Recognition of a DUF2452 protein by a designed nanobody

An isoleucine on a helix of the target, a DUF2452 domain-containing protein from Gammaproteobacteria, lay where the CDR1 and CDR2 loops of a designed nanobody converged. All structures and binding effects described here were computed, not measured.

Target sequence: MTNKTKNNSLLPYGTSSSAPAIKLPDLKLFHSERGSIARNYFENAAELLNKEFNELKELSQLNDIVYGASYNFVPRVGQKYHLYQKEDGSYLLSMIENWKTYKFLASVTYTADSVWKRS

Starting nanobody: ELQLVESGGGLVQAGGSLTVSCAASGWTGGLYSTGWSRQAPGKERELVAGINFFKQTYYADTVKGRFTISRDNAKNTLYLQMNSLKPEDTAMYYCARSDFPGSLKEADFLYWGQGTQVTVSG

Structure prediction before any mutation:
Amino acid sequence: MTNKTKNNSLLPYGTSSSAPAIKLPDLKLFHSERGSIARNYFENAAELLNKEFNELKELSQLNDIVYGASYNFVPRVGQKYHLYQKEDGSYLLSMIENWKTYKFLASVTYTADSVWKRS
Amino acid sequence: ELQLVESGGGLVQAGGSLTVSCAASGWTGGLYSTGWSRQAPGKERELVAGINFFKQTYYADTVKGRFTISRDNAKNTLYLQMNSLKPEDTAMYYCARSDFPGSLKEADFLYWGQGTQVTVSG
């Protein structure tokens, strides 16, 4: 890790790969002709689980951004707010829509669970 | 450790189509901006397409309407679909990444892989 060129990085999740995070075990039935028909059921279920897991990760990362943003109001449940980025890279949450001063990133809604969701 | 591995390059006739892909390891969940840069011999590297965490996209004027960027966060894979290819598109294509989730500017893309060659003949 001593190569500090901008083409390199140290990753907090350095154990991840390009493959899906949730994988089926390599079951004997998947290799038999009789069992191969049932494979579609299990592969489709695993695909759905991977989709849901990825959505949860993205939601958590969005919340990390929004909870790190600057704002001077108390969010109200059900209310929509607008996320912007300042020139210095920091984030701003605002009631103002179409605020041209800053780069618009997303609209988000505050929920009863204190989870910010895309609007 | 971040690794970006491009694939799908090759020789294609002018007017043809090609999809290049980039498998990324070490980063999950999509909290980053990604894109495709290209460099032809004797020319400066240029960002041709970008997509950020918020799904906002950028396309260079020279490729708008012909190229489409997409990413599959579940598979941790970035794609560039290239249609109506021209000899001028011949270049080494690099998968690029930024540390900032909202980046779409060339200067923000500081990491790239080894590249995949795209050659457009005719």

Residues were numbered sequentially along each chain, without an antibody scheme. The isoleucine, target Ile65, was covered by binder Leu31, Phe53 and Phe54. Each design carried substitutions in the nanobody and was compared with the parent sequence, the best design up to that point.

The substitution p.Phe54Val, in CDR2, was strongly disfavored by the calculation. The phenyl ring had rested among target Ile65, Leu83, Leu105 and Ala106, a hydrophobic patch between helix and strands. The variant could not be placed reliably, but valine was probably too short to span this patch.

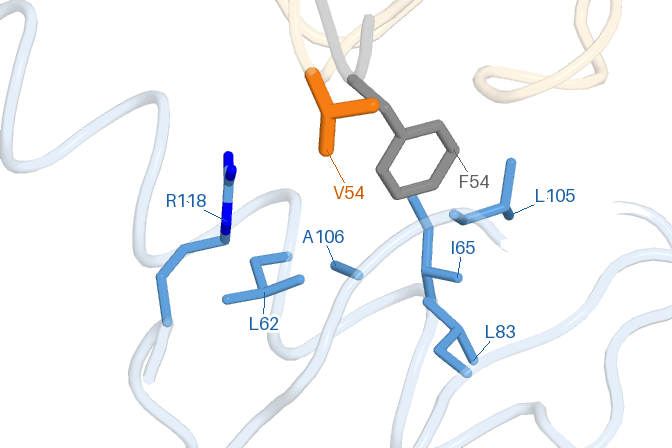
The p.Phe54Val site near target Ile65, Leu83, Leu105 and Ala106, with the old side chain gray, the new one orange and target residues blue. Only one of the repeated predictions is pictured each time, with dashes for its possible hydrogen bonds; the text counts only contacts that most of the models share.

The design p.Gly29Ile + p.Phe54Ser was predicted to bind far worse. Gly29 of CDR1 had only grazed target Lys57 and Gln61, whereas serine put a small polar group in place of the well-packed ring. No dependable complex emerged. Loss of the ring was the likelier cause, although the two effects were not separated.

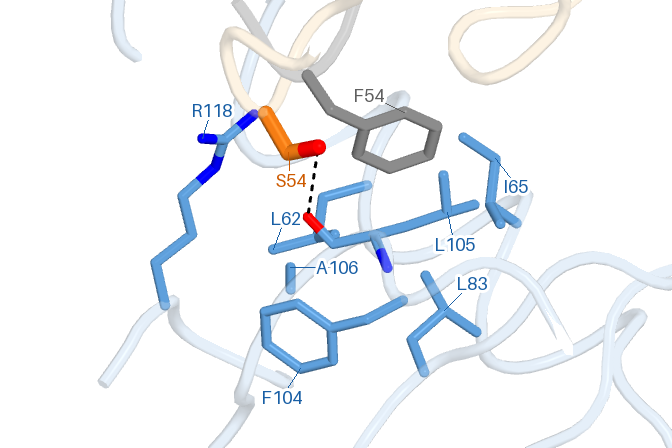
The p.Phe54Ser site with target Ile65, Leu83, Leu105 and Ala106.

In CDR3, p.Pro101Lys left predicted binding about the same. Proline had lightly touched target Ile65 and Tyr91; lysine lay against Ile65 and hydrogen-bonded to Gln61. As the nanobody shifted, however, its Leu31 left target Ile65 and its Ala74 left target Asn54, perhaps cancelling the gain. The substitution was not kept.

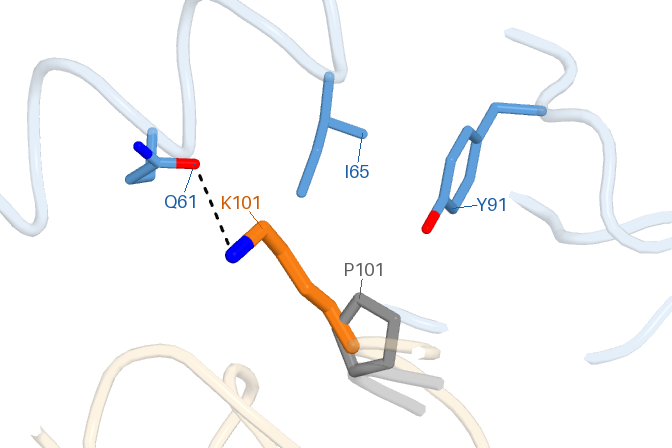
The p.Pro101Lys site with target Gln61, Ile65 and Tyr91.

The predicted effect of p.Leu104Glu + p.Leu110Tyr, both in CDR3, was negative. Leu104 had brushed target Lys103, and Leu110 had no lasting partner. With the new binding geometry uncertain, these sparse contacts did not explain the result.

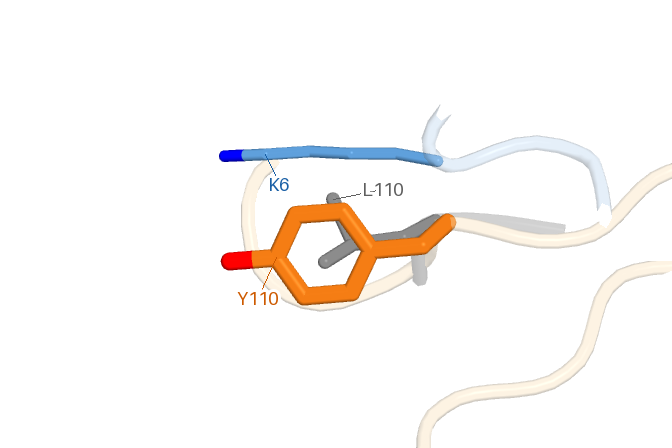
The p.Leu110Tyr site near target Lys6, with the variant superimposed on the parent's pose.

The CDR2 substitution p.Lys55Asn was expected to reduce affinity. Lysine had formed a salt bridge with target Glu58 while lying near the like charge of Arg118. The variant had no reliable placement, but losing the attraction may have cost more than relieving the repulsion returned.

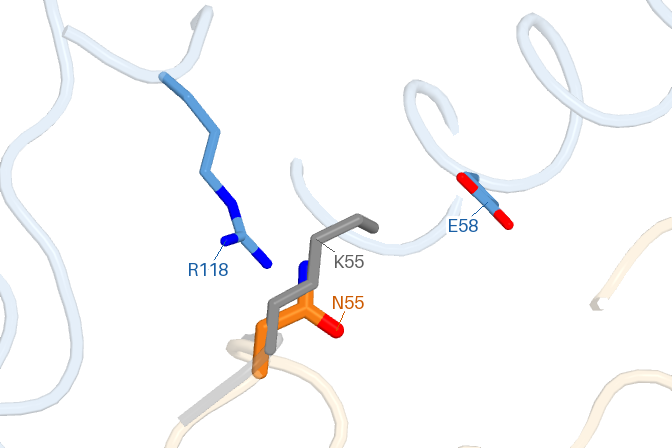
The p.Lys55Asn site with target Glu58 and Arg118.

With p.Trp27Phe + p.Gly30Ser in CDR1, the nanobody was a better predicted binder. Tryptophan had leaned on target Leu11, whereas phenylalanine found no steady partner. Position 30 went from a glancing contact with target Gln61 to a backbone hydrogen bond, and in the shifted complex binder Lys55 lay against target Arg118. Neither substitution could be credited alone, and both entered the parent sequence.

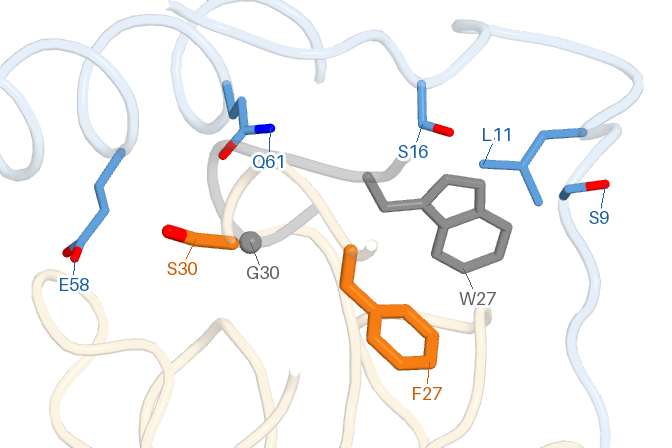
The p.Trp27Phe + p.Gly30Ser sites with target Leu11, Glu58 and Gln61.

The calculation was essentially indifferent to p.Phe100Asp, in CDR3. Phenylalanine had made no persistent contact, and aspartate, despite some movement of the nanobody, only just reached target Gln85. Little seemed to be lost or gained, and the parent sequence kept Phe100.

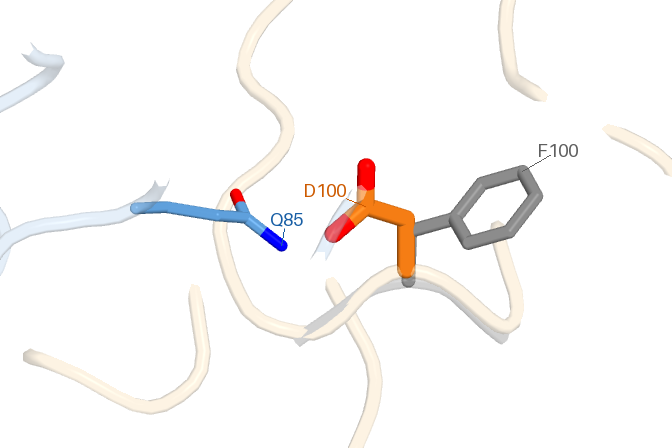
The p.Phe100Asp site with target Gln85.

On its own, p.Gly29Ile was expected to enhance affinity. Glycine had skimmed target Gln61, and isoleucine held no stable contact, but its neighbors engaged the helix. Binder Thr28 and Ser30 gained hydrogen bonds to target Lys57 and Glu58, respectively, and binder Leu31 settled against Lys57. Meanwhile, binder Phe54 drew away from target Leu62, and binder Lys55 from target Arg118. Replacing flexible glycine with a branched residue may have steadied a suitable CDR1 shape. Ile29 was carried forward.

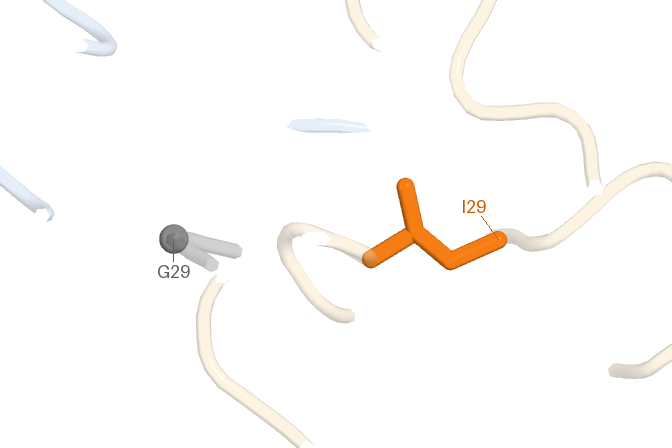
The p.Gly29Ile site, with the old binder superimposed on the new pose and no target residue near enough to draw.

The design p.Asn52Ala, in CDR2, was a poorer predicted binder. Asparagine's marginal contact with target Lys103 disappeared, the nanobody moved, and its Gln56 lost a hydrogen bond to the backbone of target Phe104. Asn52 may therefore have helped to align CDR2 with that strand.

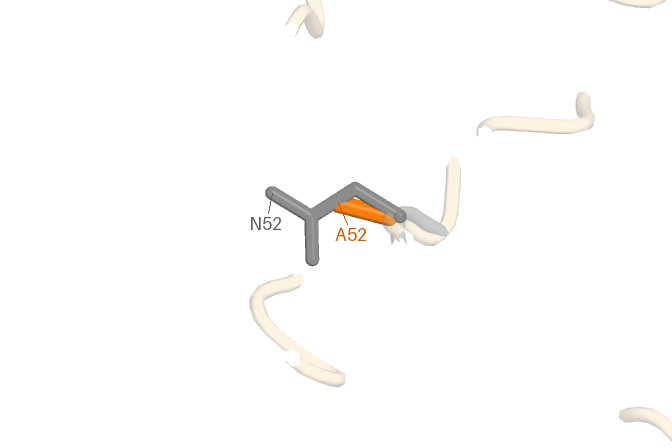
The p.Asn52Ala site, with the old binder superimposed on the new pose and no target residue near enough to draw.

For p.Phe27Thr + p.Ser30Lys, the predicted effect was strongly negative. Position 27 lost a faint contact with target Ala19. Lysine replaced serine's hydrogen bond to target Glu58 with a salt bridge, but the complex shifted and binder Thr28 lost its bond to target Lys57. The new charge pair apparently could not offset a disturbed loop, for which either substitution might have been responsible.

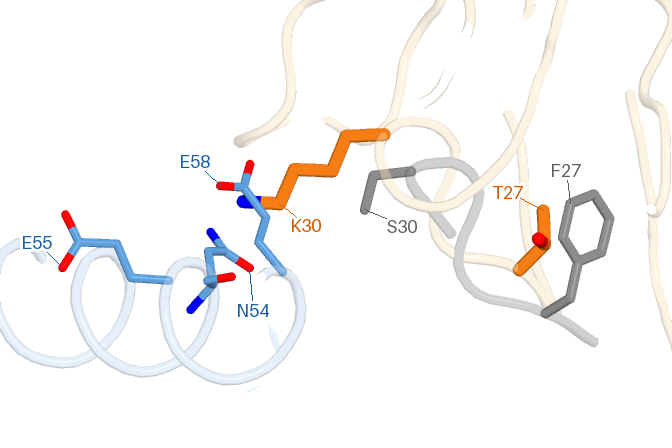
The p.Phe27Thr + p.Ser30Lys sites with target Asn54, Glu55 and Glu58.

The pair p.Leu31Pro + p.Lys105Arg, spanning CDR1 and CDR3, was heavily disfavored by the calculation. Leucine had lain against target Lys57 and Glu58, with a backbone hydrogen bond to Gln61; proline merely rested on Gln61. At binder position 105, a salt bridge with target Glu87 dwindled to a passing contact. A hydrogen bond gained between framework Asn73 and target Glu58 evidently did not compensate.

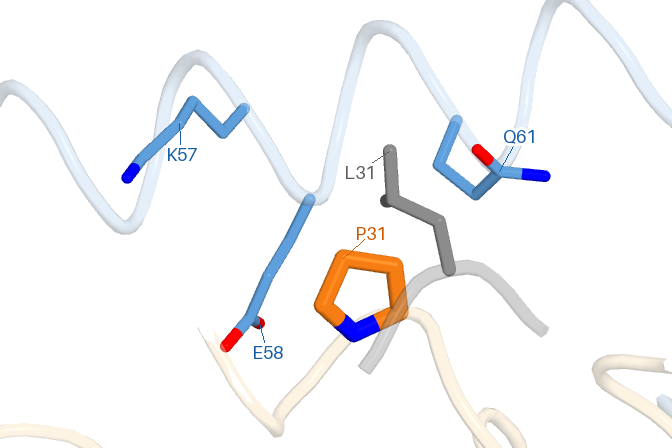
The p.Leu31Pro site with target Lys57, Glu58 and Gln61.

A nanobody carrying p.Pro101Gly was predicted to bind worse. In this parent, proline sat against target Ile65. Glycine gave up that packing and, in a shifted complex, made a backbone hydrogen bond to target Tyr91. The nonpolar contact, which lysine had also supplied, appeared to be the more valuable.

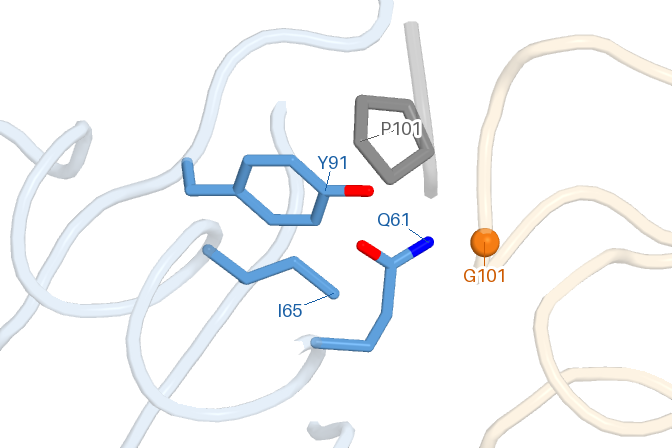
The p.Pro101Gly site with target Gln61, Ile65 and Tyr91.

Taken alone, p.Leu31Pro was expected to reduce affinity. Proline retained the contact with target Lys57 and the backbone bond to Gln61, but not the packing against Glu58. Binder Gln56 also slipped off target Leu105, although binder Pro101 and Trp112 reached target Gln61 and Thr5, respectively. Leucine probably fitted the helix better. The milder penalty suggested that p.Lys105Arg had added to the loss in the paired design.

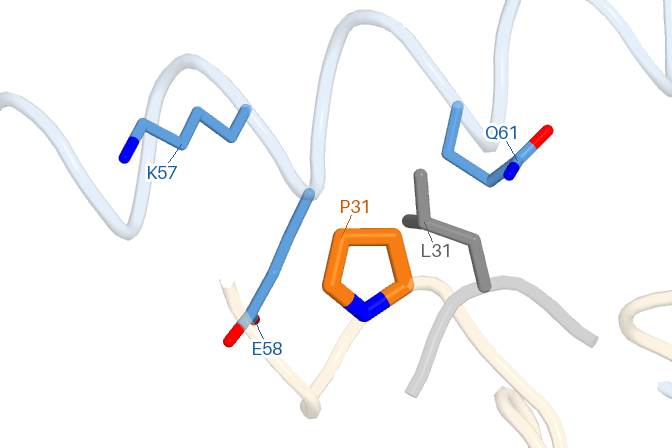
The single p.Leu31Pro substitution with target Lys57, Glu58 and Gln61.

The substitution p.Phe54Met gave a much poorer predicted binder. No trustworthy arrangement replaced the ring's packing among target Ile65, Leu83, Leu105 and Ala106. Since methionine is sizeable and nonpolar, this result, together with those for valine and serine, suggested a preference for a flat, rigid aromatic group.

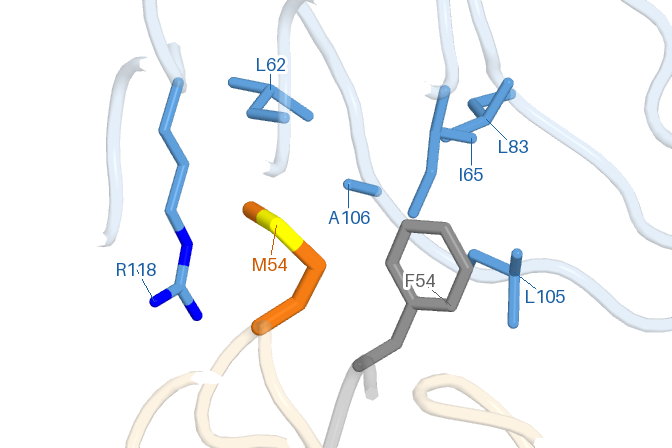
The p.Phe54Met site with target Ile65, Leu83, Leu105 and Ala106.

The design p.Phe27Tyr + p.Phe53Arg was predicted to bind far worse. Phe27 had scarcely reached target Ala19, whereas Phe53 of CDR2 had stretched across Glu58, Gln61, Leu62 and Ile65 of the target helix. Arginine's charge plausibly suited this partly hydrophobic surface poorly, but the new geometry was unresolved and a contribution from tyrosine could not be excluded.

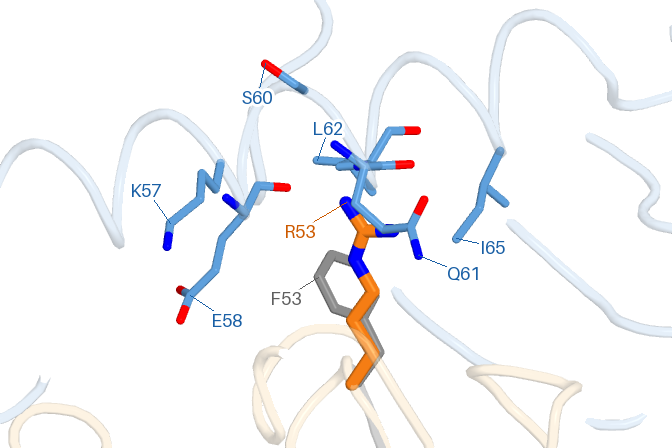
The p.Phe53Arg site with target Glu58, Gln61, Leu62 and Ile65, the variant superimposed on the parent's pose.

Made in the parent sequence containing Ile29, p.Phe100Asp was favored by the calculation. Phenylalanine still lacked a steady partner, but aspartate now hydrogen-bonded to target Gln85 and Tyr91, whose amide and hydroxyl groups suit a carboxylate. The nanobody shifted, and its Gly102 backbone also bonded to Tyr91. Because the same substitution had been neutral before, its benefit seemed to depend on the arrangement adopted with Ile29. Asp100 was retained.

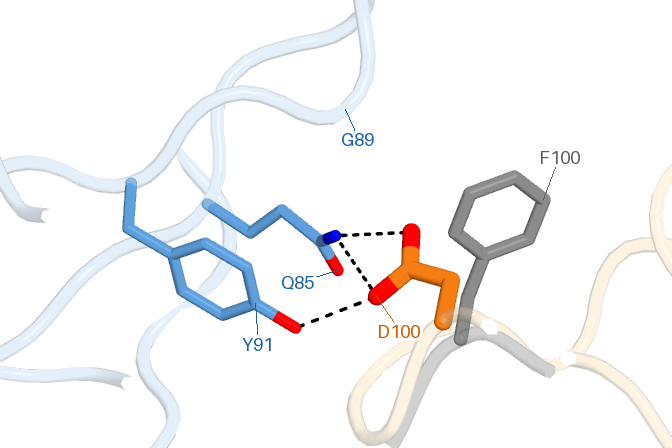
The p.Phe100Asp site with target Gln85, Gly89 and Tyr91.

The predicted effect of p.Pro101Met was strongly negative. Methionine lay against target Gln61 instead of Ile65. In the displaced complex, binder Leu31 and Asp100 lost their hydrogen bonds to target Gln61 and Gln85, binder Phe54 left target Ala106, and binder Lys55 approached the like charge of target Arg118. New contacts from binder Thr28 to target Asn54 and from the binder Phe53 backbone to Arg118 apparently fell short. As with glycine, leaving Ile65 accompanied a poorer prediction.

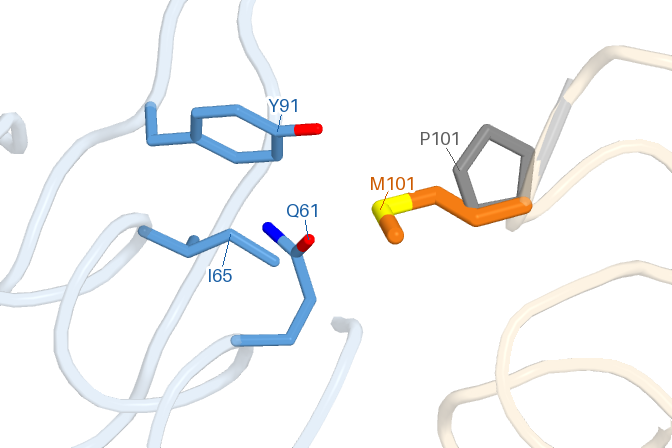
The p.Pro101Met site with target Gln61, Ile65 and Tyr91, the old binder superimposed on the new pose.

The best design overall was p.Trp27Phe + p.Gly29Ile + p.Gly30Ser + p.Phe100Asp. It was predicted to bind far better than the starting nanobody, and its interface was modelled with confidence.

Its sequence: ELQLVESGGGLVQAGGSLTVSCAASGFTISLYSTGWSRQAPGKERELVAGINFFKQTYYADTVKGRFTISRDNAKNTLYLQMNSLKPEDTAMYYCARSDDPGSLKEADFLYWGQGTQVTVSG

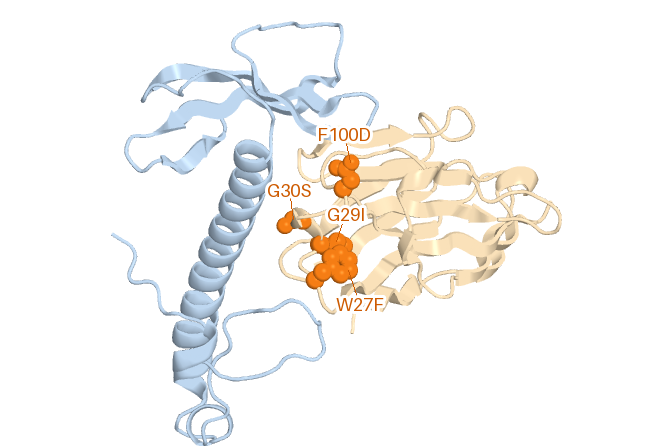
The whole final complex, with the target pale blue, the binder pale orange and side chains differing from the start as orange spheres.

Against this target, the predictions favored a hydrophobic center around target Ile65: binder Phe54 between helix and strands, Phe53 along the helix, and a residue at 101, such as proline, that maintained contact with the isoleucine. Around this center, they favored small hydrogen-bonding residues at binder positions 28 and 30 and leucine at 31, facing target Lys57, Glu58 and Gln61, with Ile29 apparently supporting the loop. In that setting, binder Asp100 suited target Gln85 and Tyr91, while binder Gln56 and Lys105 bonded to the target backbone at Phe104 and Glu87. The predictions argued against nonaromatic residues at binder position 54, proline at 31, glycine or methionine at 101, alanine at 52 and, at least in the starting design, asparagine at 55. Lysine at 30 and arginine at 53 or 105 were also suspect, although each was examined only alongside another substitution.